# Recognition of a Sporosarcina monooxygenase by a minibinder

The target was a protein from Sporosarcina annotated as an antibiotic biosynthesis monooxygenase, possibly one domain of a larger chain. Its binding site combined several β-strands, part of a helix and neighbouring loops. The binder was a miniprotein of 68 residues. All structures and binding effects described here came from computation rather than measurement.

Target sequence: MNIYITTGTIDFMEKVKDKYVDESILLMNGGGHTLLLHETNGKSVFQTPRKYEVVGAFGELTEPGFFALDNVAVTDEGKPIFEHQYKELGQKIQDIPGFTAFRLLRPVGSDTYIVLTEWTDKRLYDLWRNSPGYKLTNPSDFKDQGGMTLHIFTSAPYTATYKTPTEEV

Starting binder sequence: GEEYKFPVKNEQQLEKAFEILDKFRMEHFDEPDLDLYLEPGPDSIRVGADPDDPDQRKFINSMKRLFQ

Modelled complex:
Amino acid sequence: MNIYITTGTIDFMEKVKDKYVDESILLMNGGGHTLLLHETNGKSVFQTPRKYEVVGAFGELTEPGFFALDNVAVTDEGKPIFEHQYKELGQKIQDIPGFTAFRLLRPVGSDTYIVLTEWTDKRLYDLWRNSPGYKLTNPSDFKDQGGMTLHIFTSAPYTATYKTPTEEV
Amino acid sequence: GEEYKFPVKNEQQLEKAFEILDKFRMEHFDEPDLDLYLEPGPDSIRVGADPDDPDQRKFINSMKRLFQ
């Protein structure tokens, strides 16, 4: 299973999504741009795709929703440790109110993982993110067998948030 | 292709960058799966393109002018 991501203006991205009605494509807005996410076992339908392999999954990605994309650039040596710790995150947080889906995305031809979580709304995501149990992308959570902290991030992780645009009457 | 990273000063720069990308996409609508992209980050944008392709080189040069 692959996920292909492309970014653009809302008008252009809506046209691309509407062209491929038989494909599983989500459209979401955030940070001054629009993102399309295409989940498929096949090839991308995008002109300018960024390719990811799905290496962890929980639930189904649906619209409408609120989406948090945690961008994590990981050293080559740190990749197995990072994937091992996060591939089952969805199962670990499945009972948190508002959580609906999870994908751990391994980059293909690039260096930045995406930890994708989907929520019913921003409010419930914010409650989780600010909770004592939130430890996503915490460098101190990566330890060797001797308990020493491993430095696996090549740059500071960051979160981009998006939501399905809503039509207003 | 090659990857470039530019600091982003404001949202207007991002909007213009995506408008330039839309123009490129319209001029190349028959070409799927290009190794070309814009990836926004918190303070920067990553731009991927093939500088050996003349049209993608023009795209890169437009990004350099926009962000520098």

In the starting model, the binder's first helix lay against the target's T7, G8, T9, F12 and H33. The loop after that helix paired its backbone with the target's F46 and Q47, and the binder's second strand ran past the target's R50 toward Y158. Each mutant was built on the working design, the best design up to that point, and compared with it. All mutations were in the binder.

## The second strand and the target's R50

Y37W could be called a winner for predicted binding. The tyrosine, in the binder's second strand, had rested against the target's R50, and tryptophan kept the same partner. Aromatic rings suit the flat, charged end of an arginine, and the larger indole probably offered a broader surface for it, although no new contact appeared. Y37W was carried into the working design.

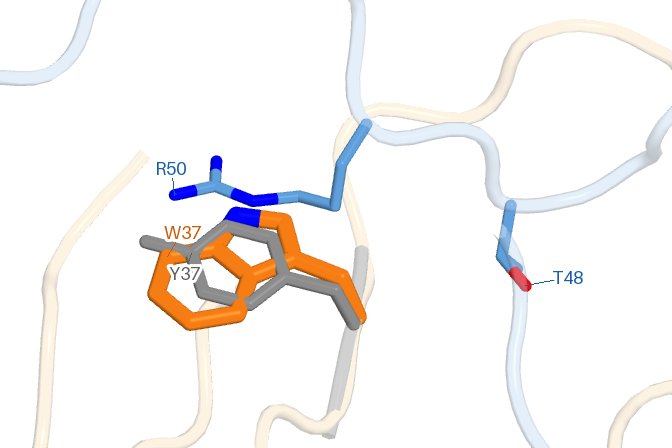
Y37W beside the target's T48 and R50, with the old side chain in gray, the new one in orange and target residues in blue. Throughout, dashed lines are the polar contacts of just the one model drawn; a bond that most other predictions lack is treated as absent in the text.

## The first helix and the adjoining loop

The D22W mutant was predicted to bind far less tightly than the working design. From the first helix, the binder's D22 had hydrogen-bonded to both the side chain and the backbone of the target's T9, while lying against T9 and F12. With tryptophan, the model could not place the binder reliably, so the new contacts were unknown. A bulky ring with no good hydrogen-bond acceptor was presumably a poor replacement for a compact carboxylate. The aspartate stayed.

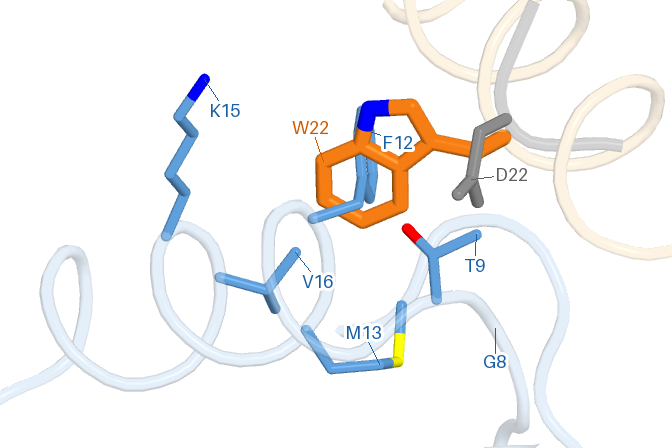
D22W, laid onto the earlier design's pose, with the target's G8, T9, F12, M13, K15 and V16.

For D33P, the computed affinity declined from that of the working design. The binder's D33, in the loop after the helix, had bonded backbone to backbone with the target's F46 and Q47. Proline lost that pairing and leaned against the target's P49 instead. Because proline lacks an amide hydrogen and restricts the chain's shape, it probably could not support the main-chain pairing. It was not adopted.

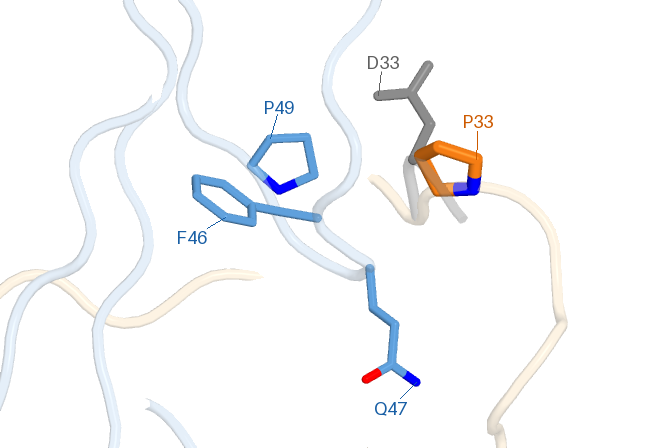
D33P with the target's F46, Q47 and P49.

With F18M in place, the working design was outperformed in predicted binding. The phenylalanine, in the first helix, had covered the target's T7, G8 and H33. Methionine retained these and also reached T9. Elsewhere, the binder's E11 settled against the target's G31 and G32 and its L14 against H33, while its L38 lost a backbone hydrogen bond to the target's T7. A flexible nonpolar chain may have followed this surface better than a rigid ring, letting the helix sit more snugly. F18M joined Y37W in the working design.

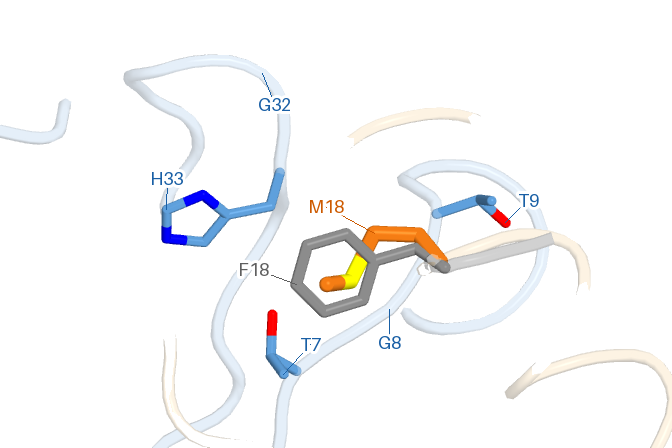
F18M with the target's T7, G8, T9, G32 and H33.

## The edges of the interface

R46Y came out a loser in predicted binding. The binder's R46, in its third strand, had formed a salt bridge with the target's D111, whereas tyrosine found no lasting partner. The binder's E11 also left the target's G31, and its L14 gained contact with G32. Losing the charge pair was the likeliest cause, since a neutral ring could not offer the same attraction to an aspartate. The arginine was retained.

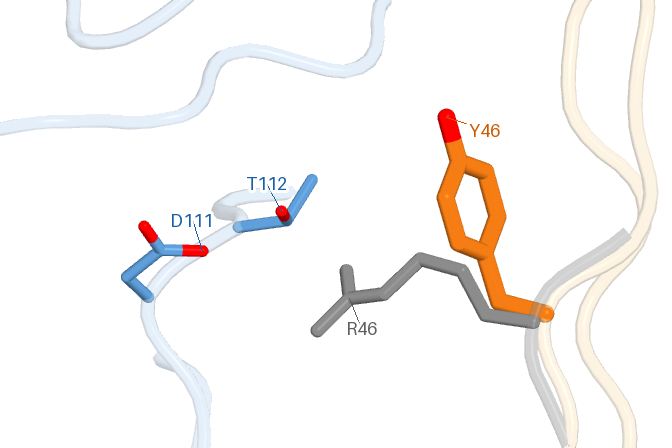
R46Y with the target's D111 and T112.

The double mutant E11A+L36F was expected to bind less tightly than the working design. Near the start of the helix, the binder's E11 had lain across the target's G31 and G32, which alanine no longer reached. In the binder's loop, phenylalanine at 36 met the target's T48 just as leucine had. The binder's L14 gained contact with the target's G32, but the salt bridge from its R46 to the target's D111 disappeared. The shorter side chain, the larger ring or both might have unsettled the fit. Neither mutation was tested alone, and neither was kept.

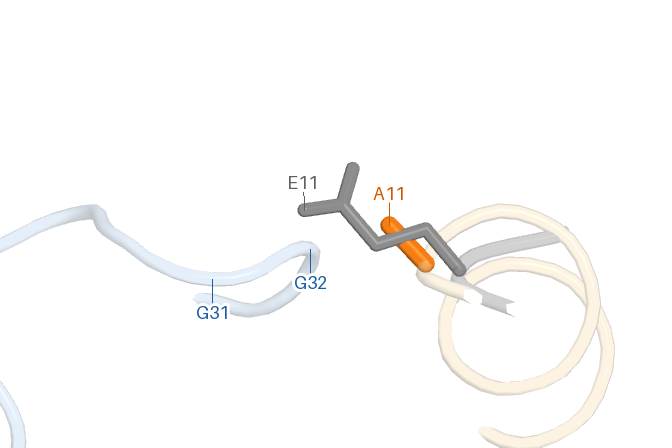
E11A, from the mutant E11A+L36F, with the target's G31 and G32.

## Polar positions along the helix and loop

For D22Q, modelled affinity fell below that of the working design. Glutamine still hydrogen-bonded to the target's T9 and touched F12, but it lost the aspartate's bond to the T9 backbone and its close packing against that residue. Along the helix, the binder's E15, M18 and L21 lost contact with the target's G32, T9 and T7 respectively, although its L14 gained G32. Together with D22W, this suggested that the position needed a short acceptor and that longer side chains disturbed the seating of the helix. D22 remained.

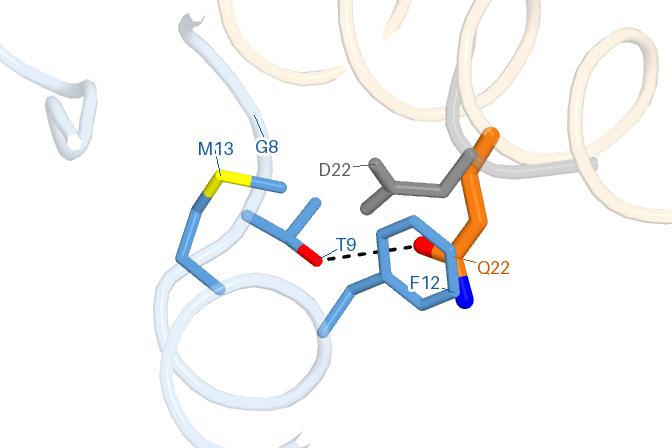
D22Q with the target's G8, T9, F12 and M13.

Introducing Q12A left the working design matched in predicted binding. Neither glutamine nor alanine at this position in the binder's first helix made persistent contact with the target, so shortening the side chain apparently cost the interface nothing. The mutation was not taken forward.

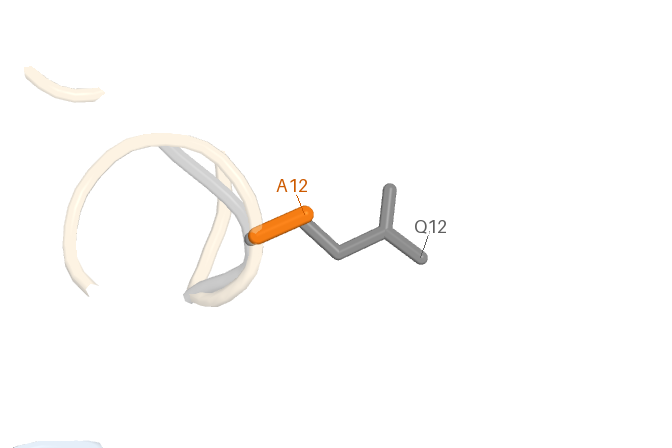
Q12A, with no target residue near enough to be drawn.

E31Q could be called neutral for predicted binding. The glutamate, in the binder's loop, only grazed the target's Q47, and glutamine did the same. The negative charge seemed to have no important partner there, and the working design was left unchanged.

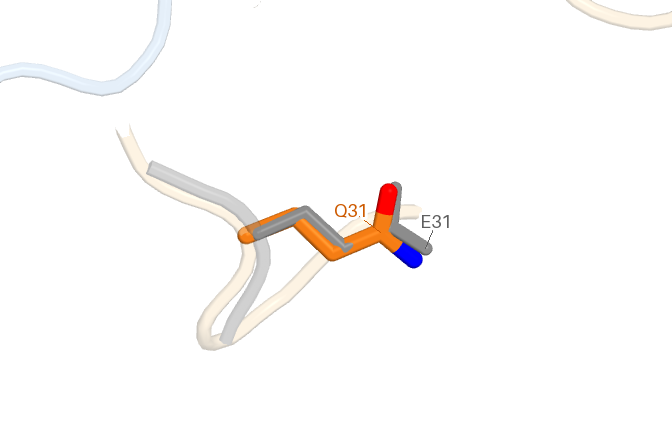
E31Q, with no target residue within drawing range.

The D33N mutant was computed to bind about as tightly as the working design. Asparagine preserved the aspartate's backbone pairing with the target's F46 and Q47 and added a hydrogen bond to the backbone of the target's S44, without evident benefit. Set beside D33P, this implied that the main chain mattered more here than the side-chain charge. The aspartate was kept.

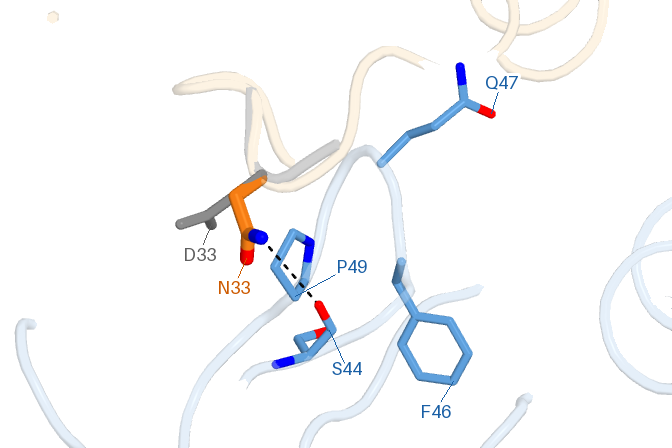
D33N with the target's S44, F46, Q47 and P49.

For E15K, predicted affinity showed no real departure from the working design. The glutamate, in the binder's first helix, had rested against the target's G32, which lysine only brushed. Glycine offers no charged group, which may explain why reversing the charge mattered so little. E15K was set aside.

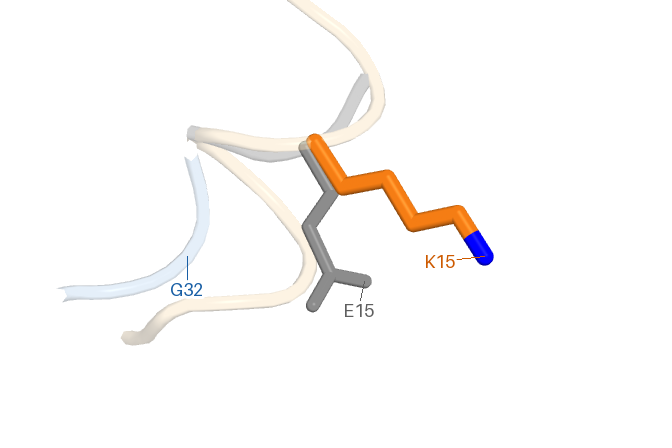
E15K with the target's G32.

## Around the target's T7 and T9

With L34I+L38E, the mutant and the working design were evenly matched in modelled binding. In the binder's loop, isoleucine at 34 kept the leucine's backbone pairing and packing with the target's Q47. In the second strand, L38 had only skimmed the target's T7. Glutamate lay against T7, hydrogen-bonded to its side chain and backbone, and used its own backbone to bond to the target's R50. Meanwhile, the binder's L21 lost contact with T7. The cost of taking a carboxylate out of water may have offset the new bonds, but the effects of the two mutations could not be separated. Neither was adopted.

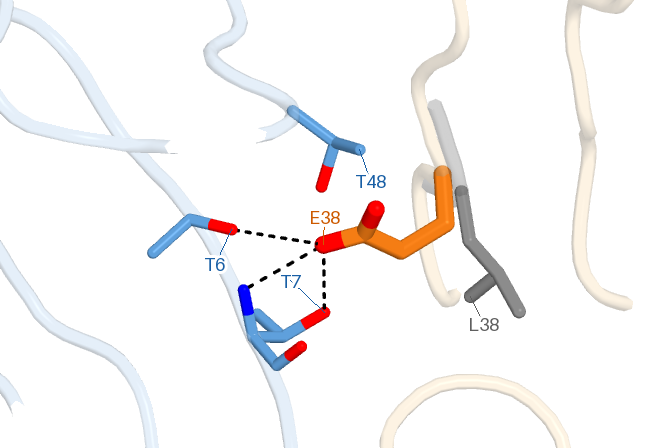
L38E, from the mutant L34I+L38E, with the target's T6, T7 and T48.

E19Y was a neutral change for predicted binding. The binder's E19, in the first helix, made only glancing contact with the target's T9, and tyrosine made no more. The ring apparently found no surface to cover, and the glutamate stayed.

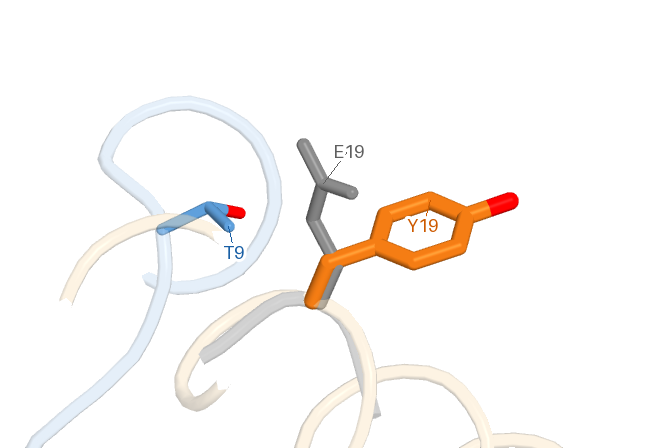
E19Y with the target's T9.

The E19Q mutant was expected to bind about as tightly as the working design. Glutamine, like glutamate, remained at the fringe of the target's T9, and the binder's E15 lost its contact with the target's G32. Position 19 thus seemed indifferent to both an aromatic ring and a neutral amide. The working design was unchanged.

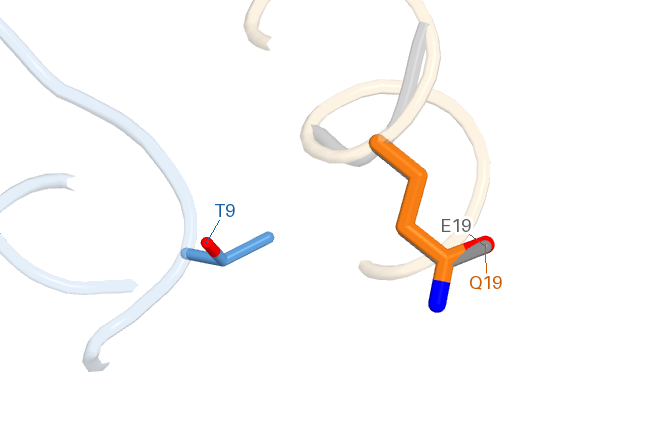
E19Q with the target's T9.

## The loop facing the target's Q47

For F29P+P32K, computed affinity showed a large improvement over the working design. Both mutations lay in the loop after the binder's helix. F29 had lightly touched the target's K19 and Q47, and proline there brushed only Q47. P32 had grazed the target's F46 and Q47, whereas lysine formed a hydrogen bond to the target's Y20. Elsewhere, the binder's P40 lost contact with the target's T7. The long lysine could reach a hydroxyl that proline could not, and moving the proline may also have favored a loop shape suited to the target. Neither mutation could be credited alone, and both were carried forward.

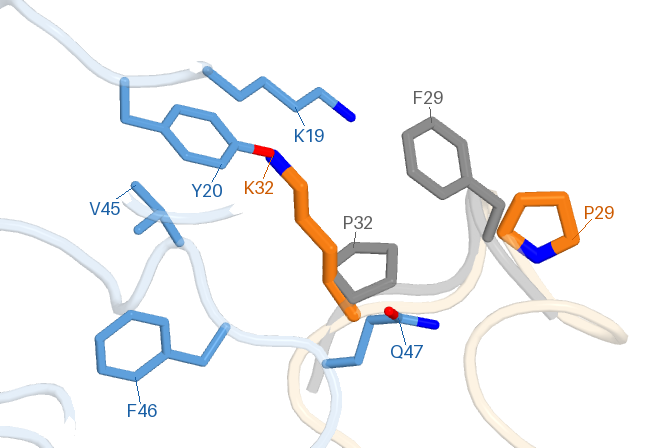
F29P+P32K with the target's K19, Y20, V45, F46 and Q47.

When E31Q was introduced into this altered loop, it matched the working design in predicted binding. The binder's E31 had still only grazed the target's Q47, while the glutamine formed a hydrogen bond to Q47 through its backbone. As with D33N, an added bond brought no clear gain, and the mutation was not kept.

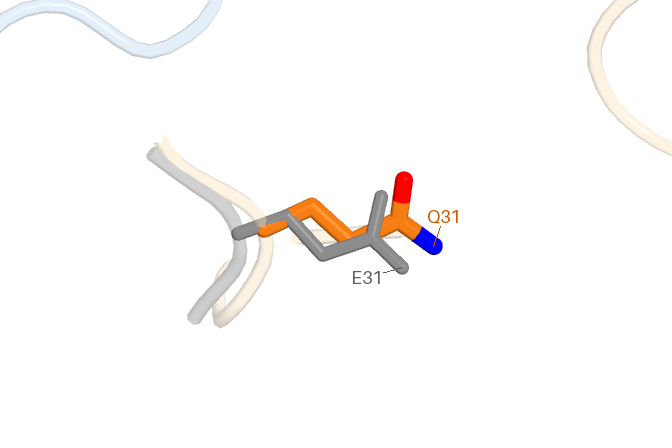
E31Q in the altered loop, with no target residue close enough to be shown.

## The assembled interface

The best design overall carried F18M+F29P+P32K+Y37W. It was predicted to bind far better than the starting design, and its interface was modelled with confidence.

Final binder sequence: GEEYKFPVKNEQQLEKAMEILDKFRMEHPDEKDLDLWLEPGPDSIRVGADPDDPDQRKFINSMKRLFQ

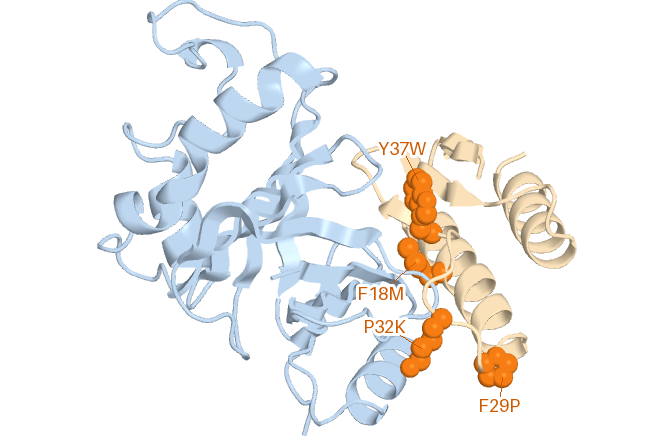
The whole final complex, with the target in pale blue, the binder in pale orange and the side chains that differ from the start as orange spheres.

## What the target asked of a binder

Along the binder's helix, the predictions favored a flexible nonpolar methionine at 18, over the target's T7, G8, T9 and H33, and a short aspartate at 22, bonded to the target's T9. The binder's R25 bonded to the target's T6, T7, Q47 and T48, and its L14, L21 and M26 supplied nonpolar packing, but these were never mutated and their importance rested on contacts alone.

In the binder's loop, the predictions favored a backbone at 33 and 34 able to pair with the target's F46 and Q47, together with the combination of proline at 29 and a lysine at 32 that reached the target's Y20. In the strands, they favored tryptophan at 37 against the target's R50, which the binder's E39 also held in a salt bridge, and arginine at 46 opposite the target's D111.

The changes to avoid, by the same predictions, were longer or bulkier side chains at 22, proline at 33, an uncharged ring at 46 and the pairing E11A+L36F. Binder positions 12, 15, 19 and 31 tolerated the substitutions tried but gained nothing from them, and additional hydrogen bonds did not by themselves ensure tighter predicted binding.